User: How can a minibinder grip a site that mixes exposed hydrophobic side chains, acidic groups and a stretch of loop? The target is the quinol monooxygenase YgiN from Rhizobium.

Target: MATNNNETAALAPTTYFIKFKVKPGKNADFEKAIGEVMDGVREKETGNVYCDLLRFPEDHQTYAIVERFKDVEASAIHAEGEHIETFKAAILKNDLLDGPPEVQDLAFIRSK

Starting binder: DELDELELEVLRRAKEALEEEGFEVSPGDALISRVGDYAVLLVMVRPKGKWKTHWAVVVRNPDGSLEIEKFDTFKSARDFMEEEVEKRKRQ

Predicted structure:
């Protein structure tokens, strides 16, 4: 007897932890560029739950984004957004990063 | 909203296959549908060393074999997934 599940099941919405290693002397330029991404998220991405920019207190060249999306489609809209492509171009043109971002998926468990 | 044992096995095997093809897999960004003895997985992937998001659709056949297709956009991957699910519903 075949098991029949006709509904598409989505995985739990995920939280991304993304680290950026910023080249010396580039912090202000990086903060401007990522700020424009975050403005785009605020203005265009109704499926974003939160997006916070952080910096490590003992390593000022390492920043993090912690962000969460409602579902896979919201994640796709973010990843494919024009503001993301603009950010990538700014990173490359101005040589802002010391290597590619490190992206980690985390499962959302609880807030508040 | 948690994966059962079968769904986790499908994801694990798909991740292994995609990593062998040079992709990193984002398992938190996935959809899975089960139709009869088939499973159809859609998952976000990134080619290693590139800052570009792609999508993979993986069909797990009843014999356990996997068929993988890759797409530049979520919409094209989602459309393909839906088509594969519909094909299996008609079988």
């Amino acid at each position: 007897m075949a098991t029949n599940n006709n509904e598409t099941a989505a995985l739990a919405p995920t939280t991304y932890f993304i680290k950026f290693k910023v080249k010396p002397g580039k912090n202000a330029d990086f903060e401007k560029a990522i700020g424009e991404v975050m403005d785009g998220v605020r203005e265009k991405e109704t499926g974003n739950v939160y997006c916070d920019l952080l910096r490590f207190p003992e390593d000022h060249q390492t920043y993090a984004i912690v962000e969460r999306f409602k579902d896979v489609e919201a994640s796709a809209i973010h990843a494919e957004g024009e503001h993301i492509e603009t950010f990538k171009a700014a990173i490359l043109k101005n040589d802002l990063l010391d290597g590619p971002p490190e992206v980690q998926d985390l499962a959302f468990i609880r807030s508040k | 909203d948690e994966l059962d044992e079968l769904e986790l096995e499908v994801l694990r095997r798909a991740k292994e296959a995609l990593e062998e093809e040079g992709f990193e897999v984002s398992p938190g960004d996935a959809l899975i549908s089960r139709v009869g003895d088939y499973a159809v997985l859609l998952v976000m992937v990134r080619p290693k060393g590139k800052w570009k998001t792609h999508w993979a659709v993986v069909v797990r056949n009843p014999d356990g074999s996997l068929e993988i297709e890759k797409f530049d956009t979520f919409k094209s991957a989602r459309d393909f997934m839906e088509e594969e699910v519909e094909k299996r519903k008609r079988q």

Expert: It has to cover nonpolar surface while giving any polar group it buries a partner to replace water. The binding changes and structures here are computed predictions, not observations. Each mutant is compared with the parent, the best binder up to that point, which is replaced only when a mutant improves on it.

User: Assess whether glycine 36 to threonine damages binding.

Expert: It doesn't; predicted binding is stable. This loop glycine has no lasting contact with the target, and threonine only grazes target Asn5.

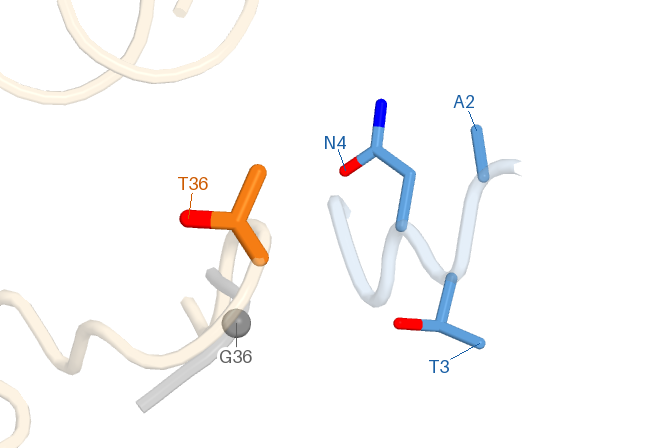
Glycine 36 to threonine, with the old residue gray, the new one orange, and target Ala2, Thr3 and Asn4 blue. Dashes in these pictures mark polar contacts in a single prediction; the text goes by what most predictions agree on, which may be fewer bonds.

User: Do serine 26 to alanine, isoleucine 32 to lysine and tryptophan 55 to tyrosine give better affinity than the parent has?

Expert: No, poorer predicted affinity. Ala26 cannot keep serine's hydrogen bond to target Asp105, and Lys32 rests against target Leu11 where isoleucine bonds to the Ala9 backbone. The smaller Tyr55 retains target Ala76 and Glu80 but loses Val72. The binder also shifts, and no single edit can be blamed.

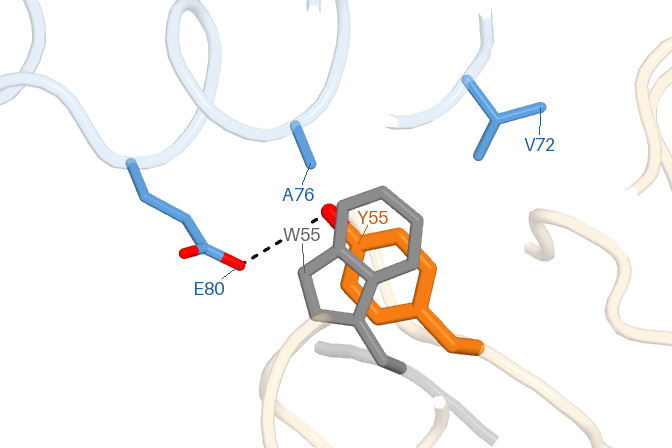
Tryptophan 55 to tyrosine, with target Val72, Ala76 and Glu80.

User: Is the interaction likely to be reinforced by leucine 3 to isoleucine, alanine 30 to histidine and isoleucine 32 to tryptophan?

Expert: No, it is predicted to stay much as it is. In a shifted pose, Ile3 lets go of target Leu11 while His30 settles against it, perhaps compensating. Trp32 loses the backbone bond to target Ala9 and just brushes Asn4.

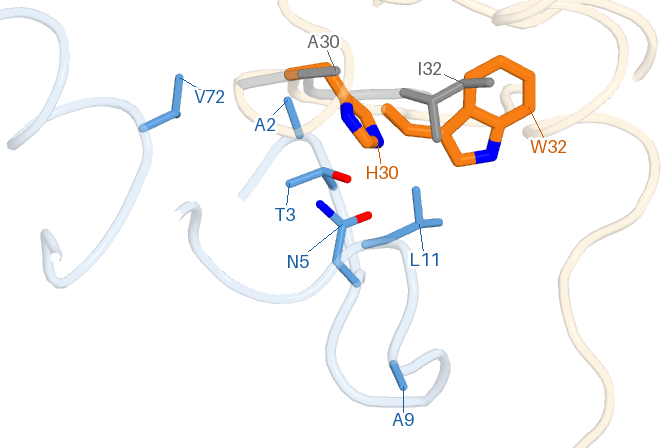
Alanine 30 to histidine and isoleucine 32 to tryptophan, with target Asn5, Ala9, Leu11 and Val72.

User: Do serine 26 to leucine, tryptophan 51 to methionine and phenylalanine 74 to tyrosine leave binding unchanged?

Expert: No, modelled binding goes down. Leu26 gives up the hydrogen bond to target Asp105, and Met51 keeps target Lys88, Ile91 and Pro101 but misses Phe87. Tyr74 preserves phenylalanine's contacts and adds target Glu73. The pose moves too, and the three effects cannot be separated.

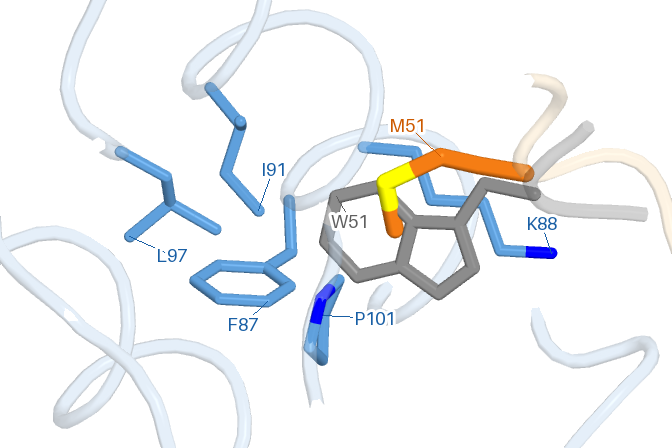
Tryptophan 51 to methionine, with target Phe87, Lys88, Ile91, Leu97 and Pro101.

User: Assess whether phenylalanine 74 to asparagine damages binding.

Expert: It does; predicted binding suffers badly. From the binder's second helix, Phe74 covers target Val72 and Ala76 while its backbone bonds to Glu80. A small polar amide probably cannot cover that nonpolar patch, though the mutant has no reliable pose to inspect.

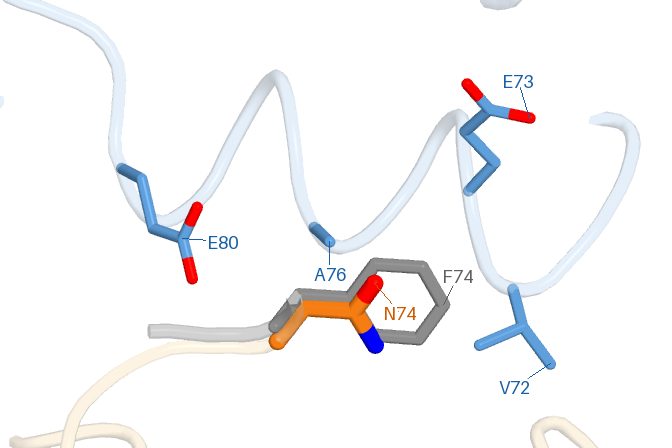
Phenylalanine 74 to asparagine, with target Val72, Glu73, Ala76 and Glu80.

User: Does tryptophan 51 to threonine give better affinity than the parent has?

Expert: No, far poorer computed affinity. This loop tryptophan lies against target Phe87, Lys88, Ile91 and Pro101. Threonine is presumably too short to span them as the broad indole ring does, and the mutant cannot be placed with confidence.

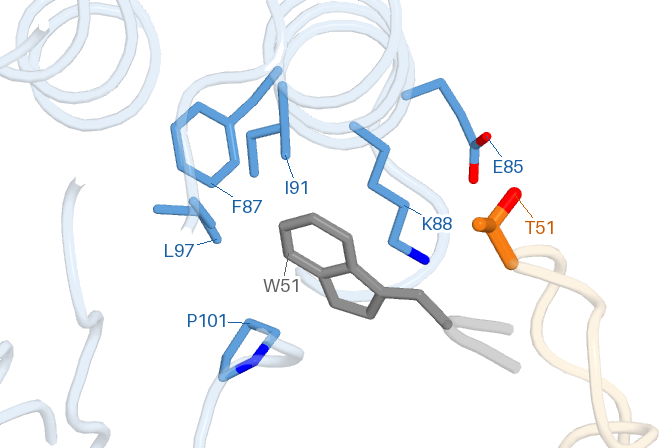
Tryptophan 51 to threonine, with target Phe87, Lys88, Ile91 and Pro101.

User: Is the interaction likely to be reinforced by glycine 28 to glutamate?

Expert: No, it is expected to be undermined. The loop glycine skims target Leu11, Ala12 and Thr14, whereas glutamate presses on Asp105, plausibly bringing two negative charges too close. Binder Asp29 also loses its hydrogen bond to target Ser75.

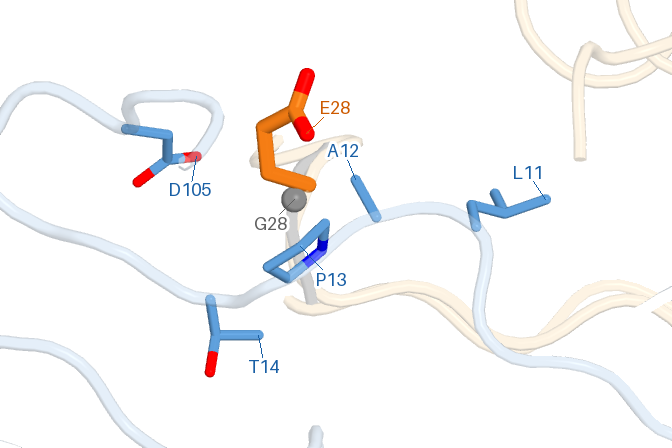
Glycine 28 to glutamate, with target Leu11, Ala12, Thr14 and Asp105.

User: Does methionine 81 to lysine leave binding unchanged?

Expert: No, predicted binding goes up, and this mutant becomes the parent. Met81, in the second helix, has no steady partner, but lysine forms a salt bridge with target Glu7. The binder shifts, its Ala30 pairing backbones with target Ala10 and its Leu31 meeting target Glu7 and Ala9. The charge pair may help secure the target's N-terminal loop.

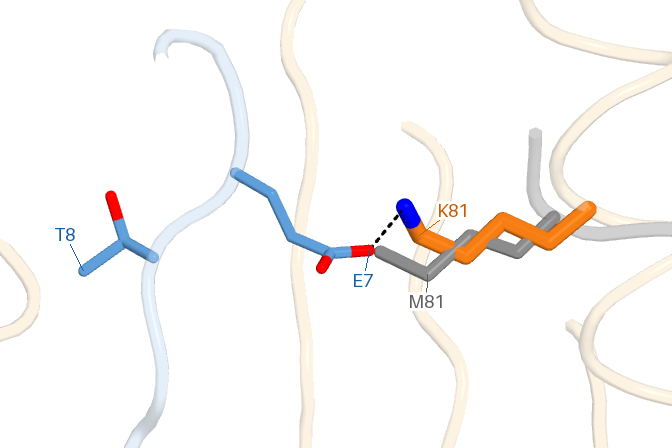
Methionine 81 to lysine, with target Glu7 and Thr8.

User: Assess whether tryptophan 51 to glutamine damages binding.

Expert: It does; modelled binding suffers severely. Glutamine still touches and bonds to target Lys88, but loses tryptophan's contacts with Phe20, Phe87, Ile91 and Pro101. Since the backbone hydrogen bond survives, hydrophobic coverage appears to be what matters here.

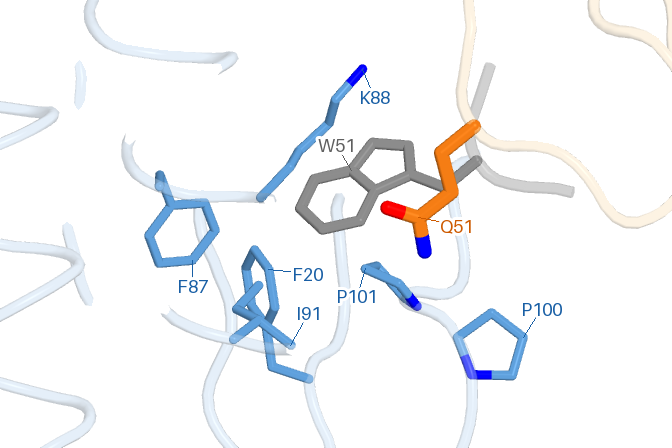
Tryptophan 51 to glutamine, with target Phe20, Phe87, Lys88, Ile91 and Pro101.

User: Does aspartate 29 to serine give better affinity than the parent has?

Expert: Yes, better predicted affinity, so the edit is carried forward. The loop aspartate hydrogen-bonds to target Tyr16 and Ser75 but sits near the negative Asp105. Serine makes only light contacts, which suggests that relieving repulsion is worth more than those bonds. Elsewhere, binder Arg46 reaches target Val103, and binder Trp51 gains target Leu97.

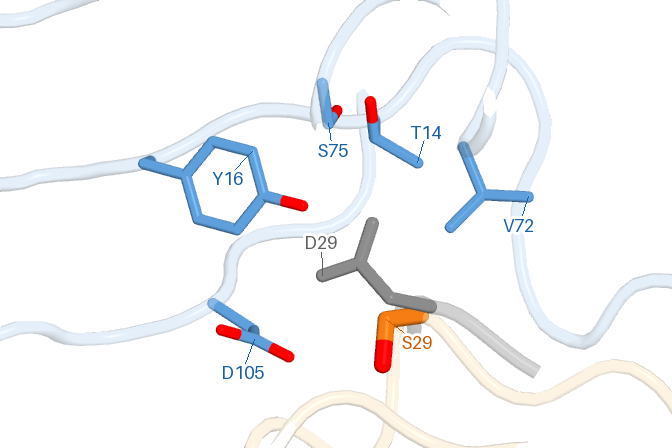
Aspartate 29 to serine, with target Tyr16, Ser75 and Asp105.

User: Is the interaction likely to be reinforced by leucine 3 to alanine?

Expert: No, it is predicted to be greatly undermined. Near the binder's N-terminus, Leu3 now leans on target Thr8 and Ala10, which alanine fails to reach. The backbone bond from binder Gly28 to target Leu11 also disappears, so leucine may hold that target loop in position.

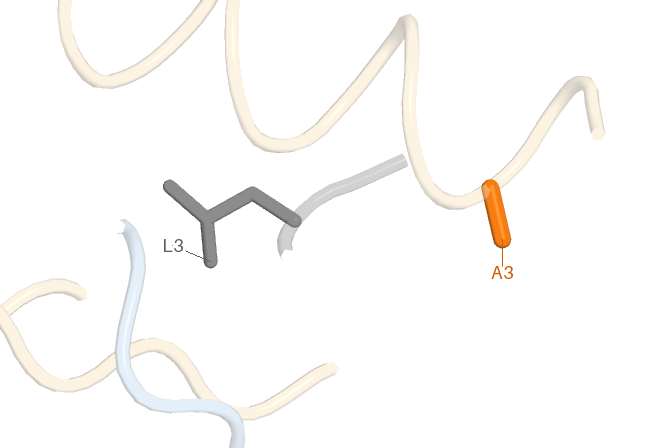
Leucine 3 to alanine, with the old binder overlaid on the new pose.

User: Does glutamate 82 to glutamine leave binding unchanged?

Expert: Yes, essentially unchanged in the prediction. This second-helix edit removes a negative charge near target Glu7 and adds a hydrogen bond to target Asn4. Both look helpful, so the contacts don't explain the flat result.

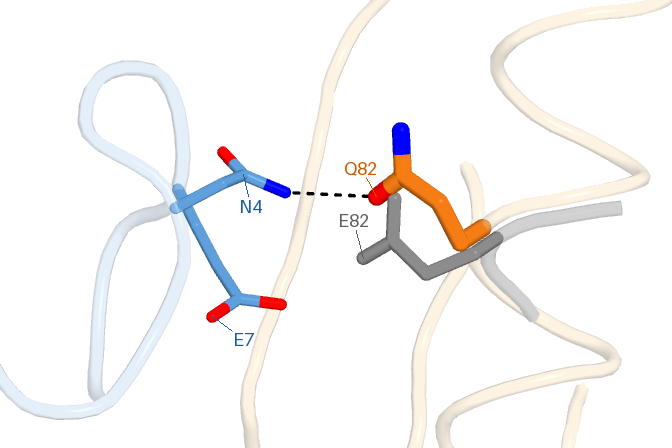
Glutamate 82 to glutamine, with target Asn4 and Glu7.

User: Assess whether leucine 31 to tyrosine damages binding.

Expert: It does; computed binding falls sharply. From the second strand, both side chains touch target Glu7, Ala9 and Val72. With tyrosine, however, binder Gly28 loses its backbone bonds to target Leu11 and Asp105. The bulkier ring may disturb the neighbouring fit.

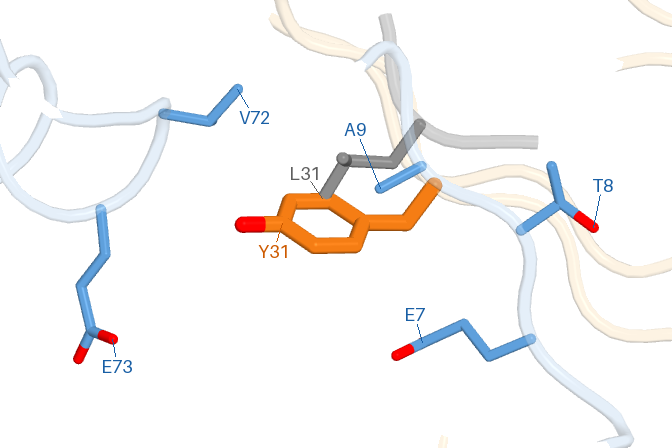
Leucine 31 to tyrosine, with target Glu7, Ala9 and Val72.

User: Does leucine 31 to alanine give better affinity than the parent has?

Expert: No, much poorer predicted affinity. Alanine keeps target Glu7 but loses Ala9 and Val72, and the same two bonds from binder Gly28 vanish. With both larger and smaller replacements faring badly, leucine seems to be a well-sized spacer between the target's loop and helix.

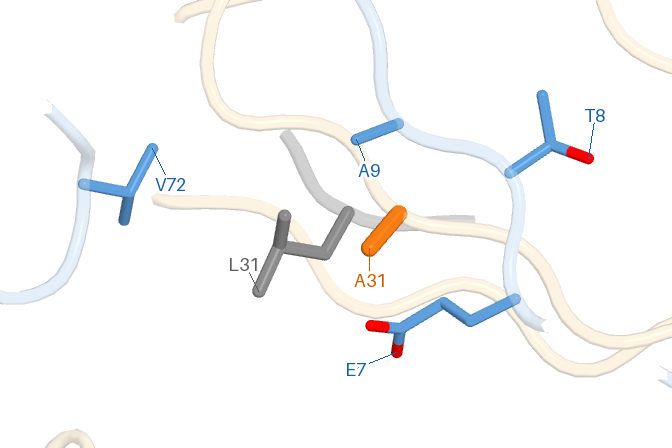
Leucine 31 to alanine, with target Glu7, Ala9 and Val72.

User: Is the interaction likely to be reinforced by serine 26 to phenylalanine, serine 33 to threonine and histidine 54 to leucine?

Expert: Yes, it is predicted to be reinforced, and all three edits enter the parent. Loop residue Phe26 trades a hydrogen bond to target Asp105 for packing against Val103 and Asp105. On the second strand, Thr33 firms up a faint contact with target Asn6, while position 54 has no steady target contact either way. Binder Arg46 leaves target Val103 to bond with the Pro101 backbone. Extra packing may explain the gain, but no edit can take sole credit.

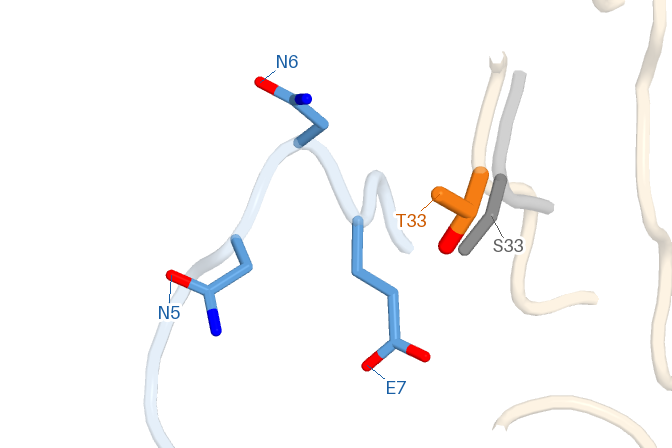
Serine 33 to threonine, with target Asn5, Asn6 and Glu7.

User: Does lysine 50 to glutamate leave binding unchanged?

Expert: Yes, modelled binding is about the same. Either loop residue merely grazes target Pro100, so the reversed charge probably faces mostly water.

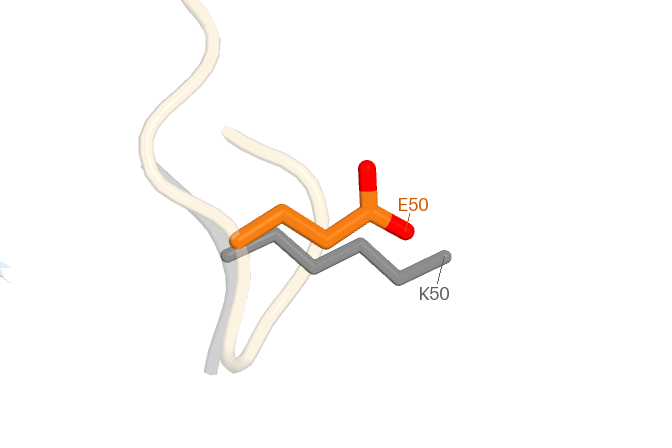
Lysine 50 to glutamate, with no target residue near enough to draw.

User: Assess whether glycine 28 to asparagine damages binding.

Expert: It does; predicted binding suffers. Asparagine rests against target Leu11 and Asp105 and keeps the backbone bond to Asp105, but loses the one to Leu11. Since this neutral residue costs binding in the model just as glutamate does, the loop may need glycine's small size or backbone freedom.

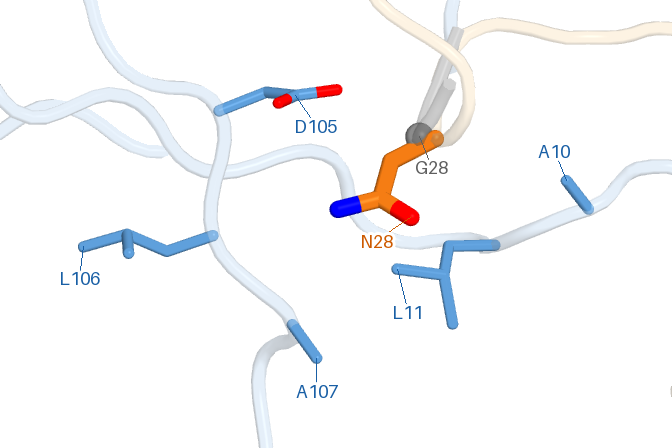
Glycine 28 to asparagine, with target Ala10, Leu11 and Asp105.

User: Does changing the binder's own glutamate 7 to histidine give better affinity than the parent has?

Expert: No, poorer expected affinity. Both residues, in the first helix, make only glancing contact with target Thr8, which leaves the loss unexplained.

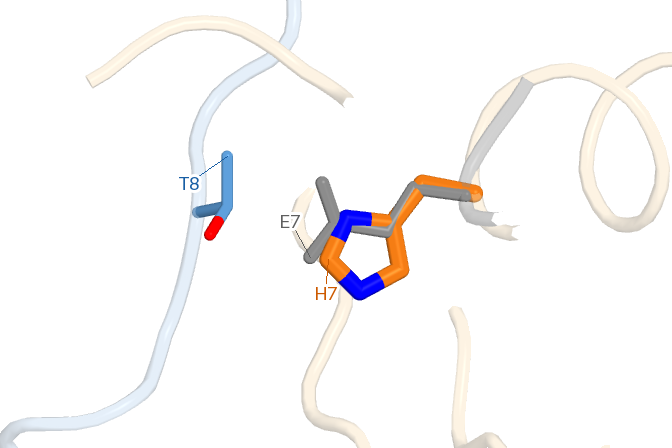
Binder glutamate 7 to histidine, with target Thr8.

User: Which design comes out best overall?

Expert: The one carrying methionine 81 to lysine, aspartate 29 to serine, serine 26 to phenylalanine, serine 33 to threonine and histidine 54 to leucine. It is predicted to bind far better than the starting binder, with a confidently modelled interface.

Final binder: DELDELELEVLRRAKEALEEEGFEVFPGSALITRVGDYAVLLVMVRPKGKWKTLWAVVVRNPDGSLEIEKFDTFKSARDFKEEEVEKRKRQ

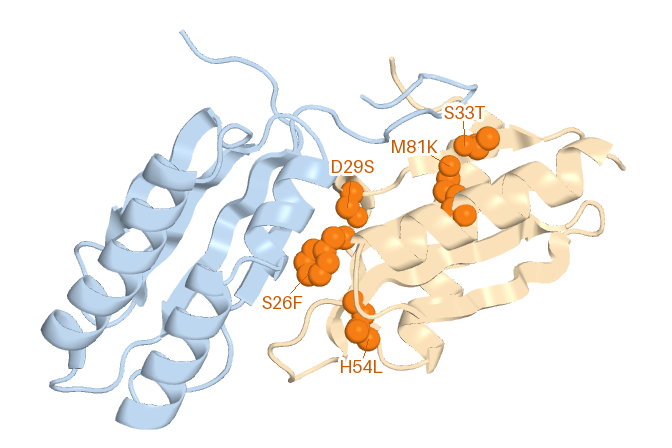
The final complex, with the target pale blue, the binder pale orange and the changed side chains as orange spheres.

User: What does this target want from a binder?

Expert: The predictions favor large aromatic side chains on its nonpolar patches. Binder Trp51 covers target Phe87, Lys88, Ile91, Leu97, Pro100 and Pro101. Binder Phe74 and Trp55 share target Val72 and Ala76 and bond to Glu80, although Trp55 is never edited alone.

Along the target's N-terminal loop, they favor leucines at binder positions 3 and 31, glycine at 28, and backbone pairing through 28, 30 and 32. Positive charge suits target Glu7, which forms salt bridges with binder Lys81 and Arg78, while a small neutral residue at binder position 29 suits the area around target Asp105. Binder Phe26, Thr33 and Leu54 are supported only as a group.

They argue against small or polar replacements at binder positions 51 and 74, shortening Leu3, resizing Leu31, adding a side chain at 28, and placing an acid beside target Asp105.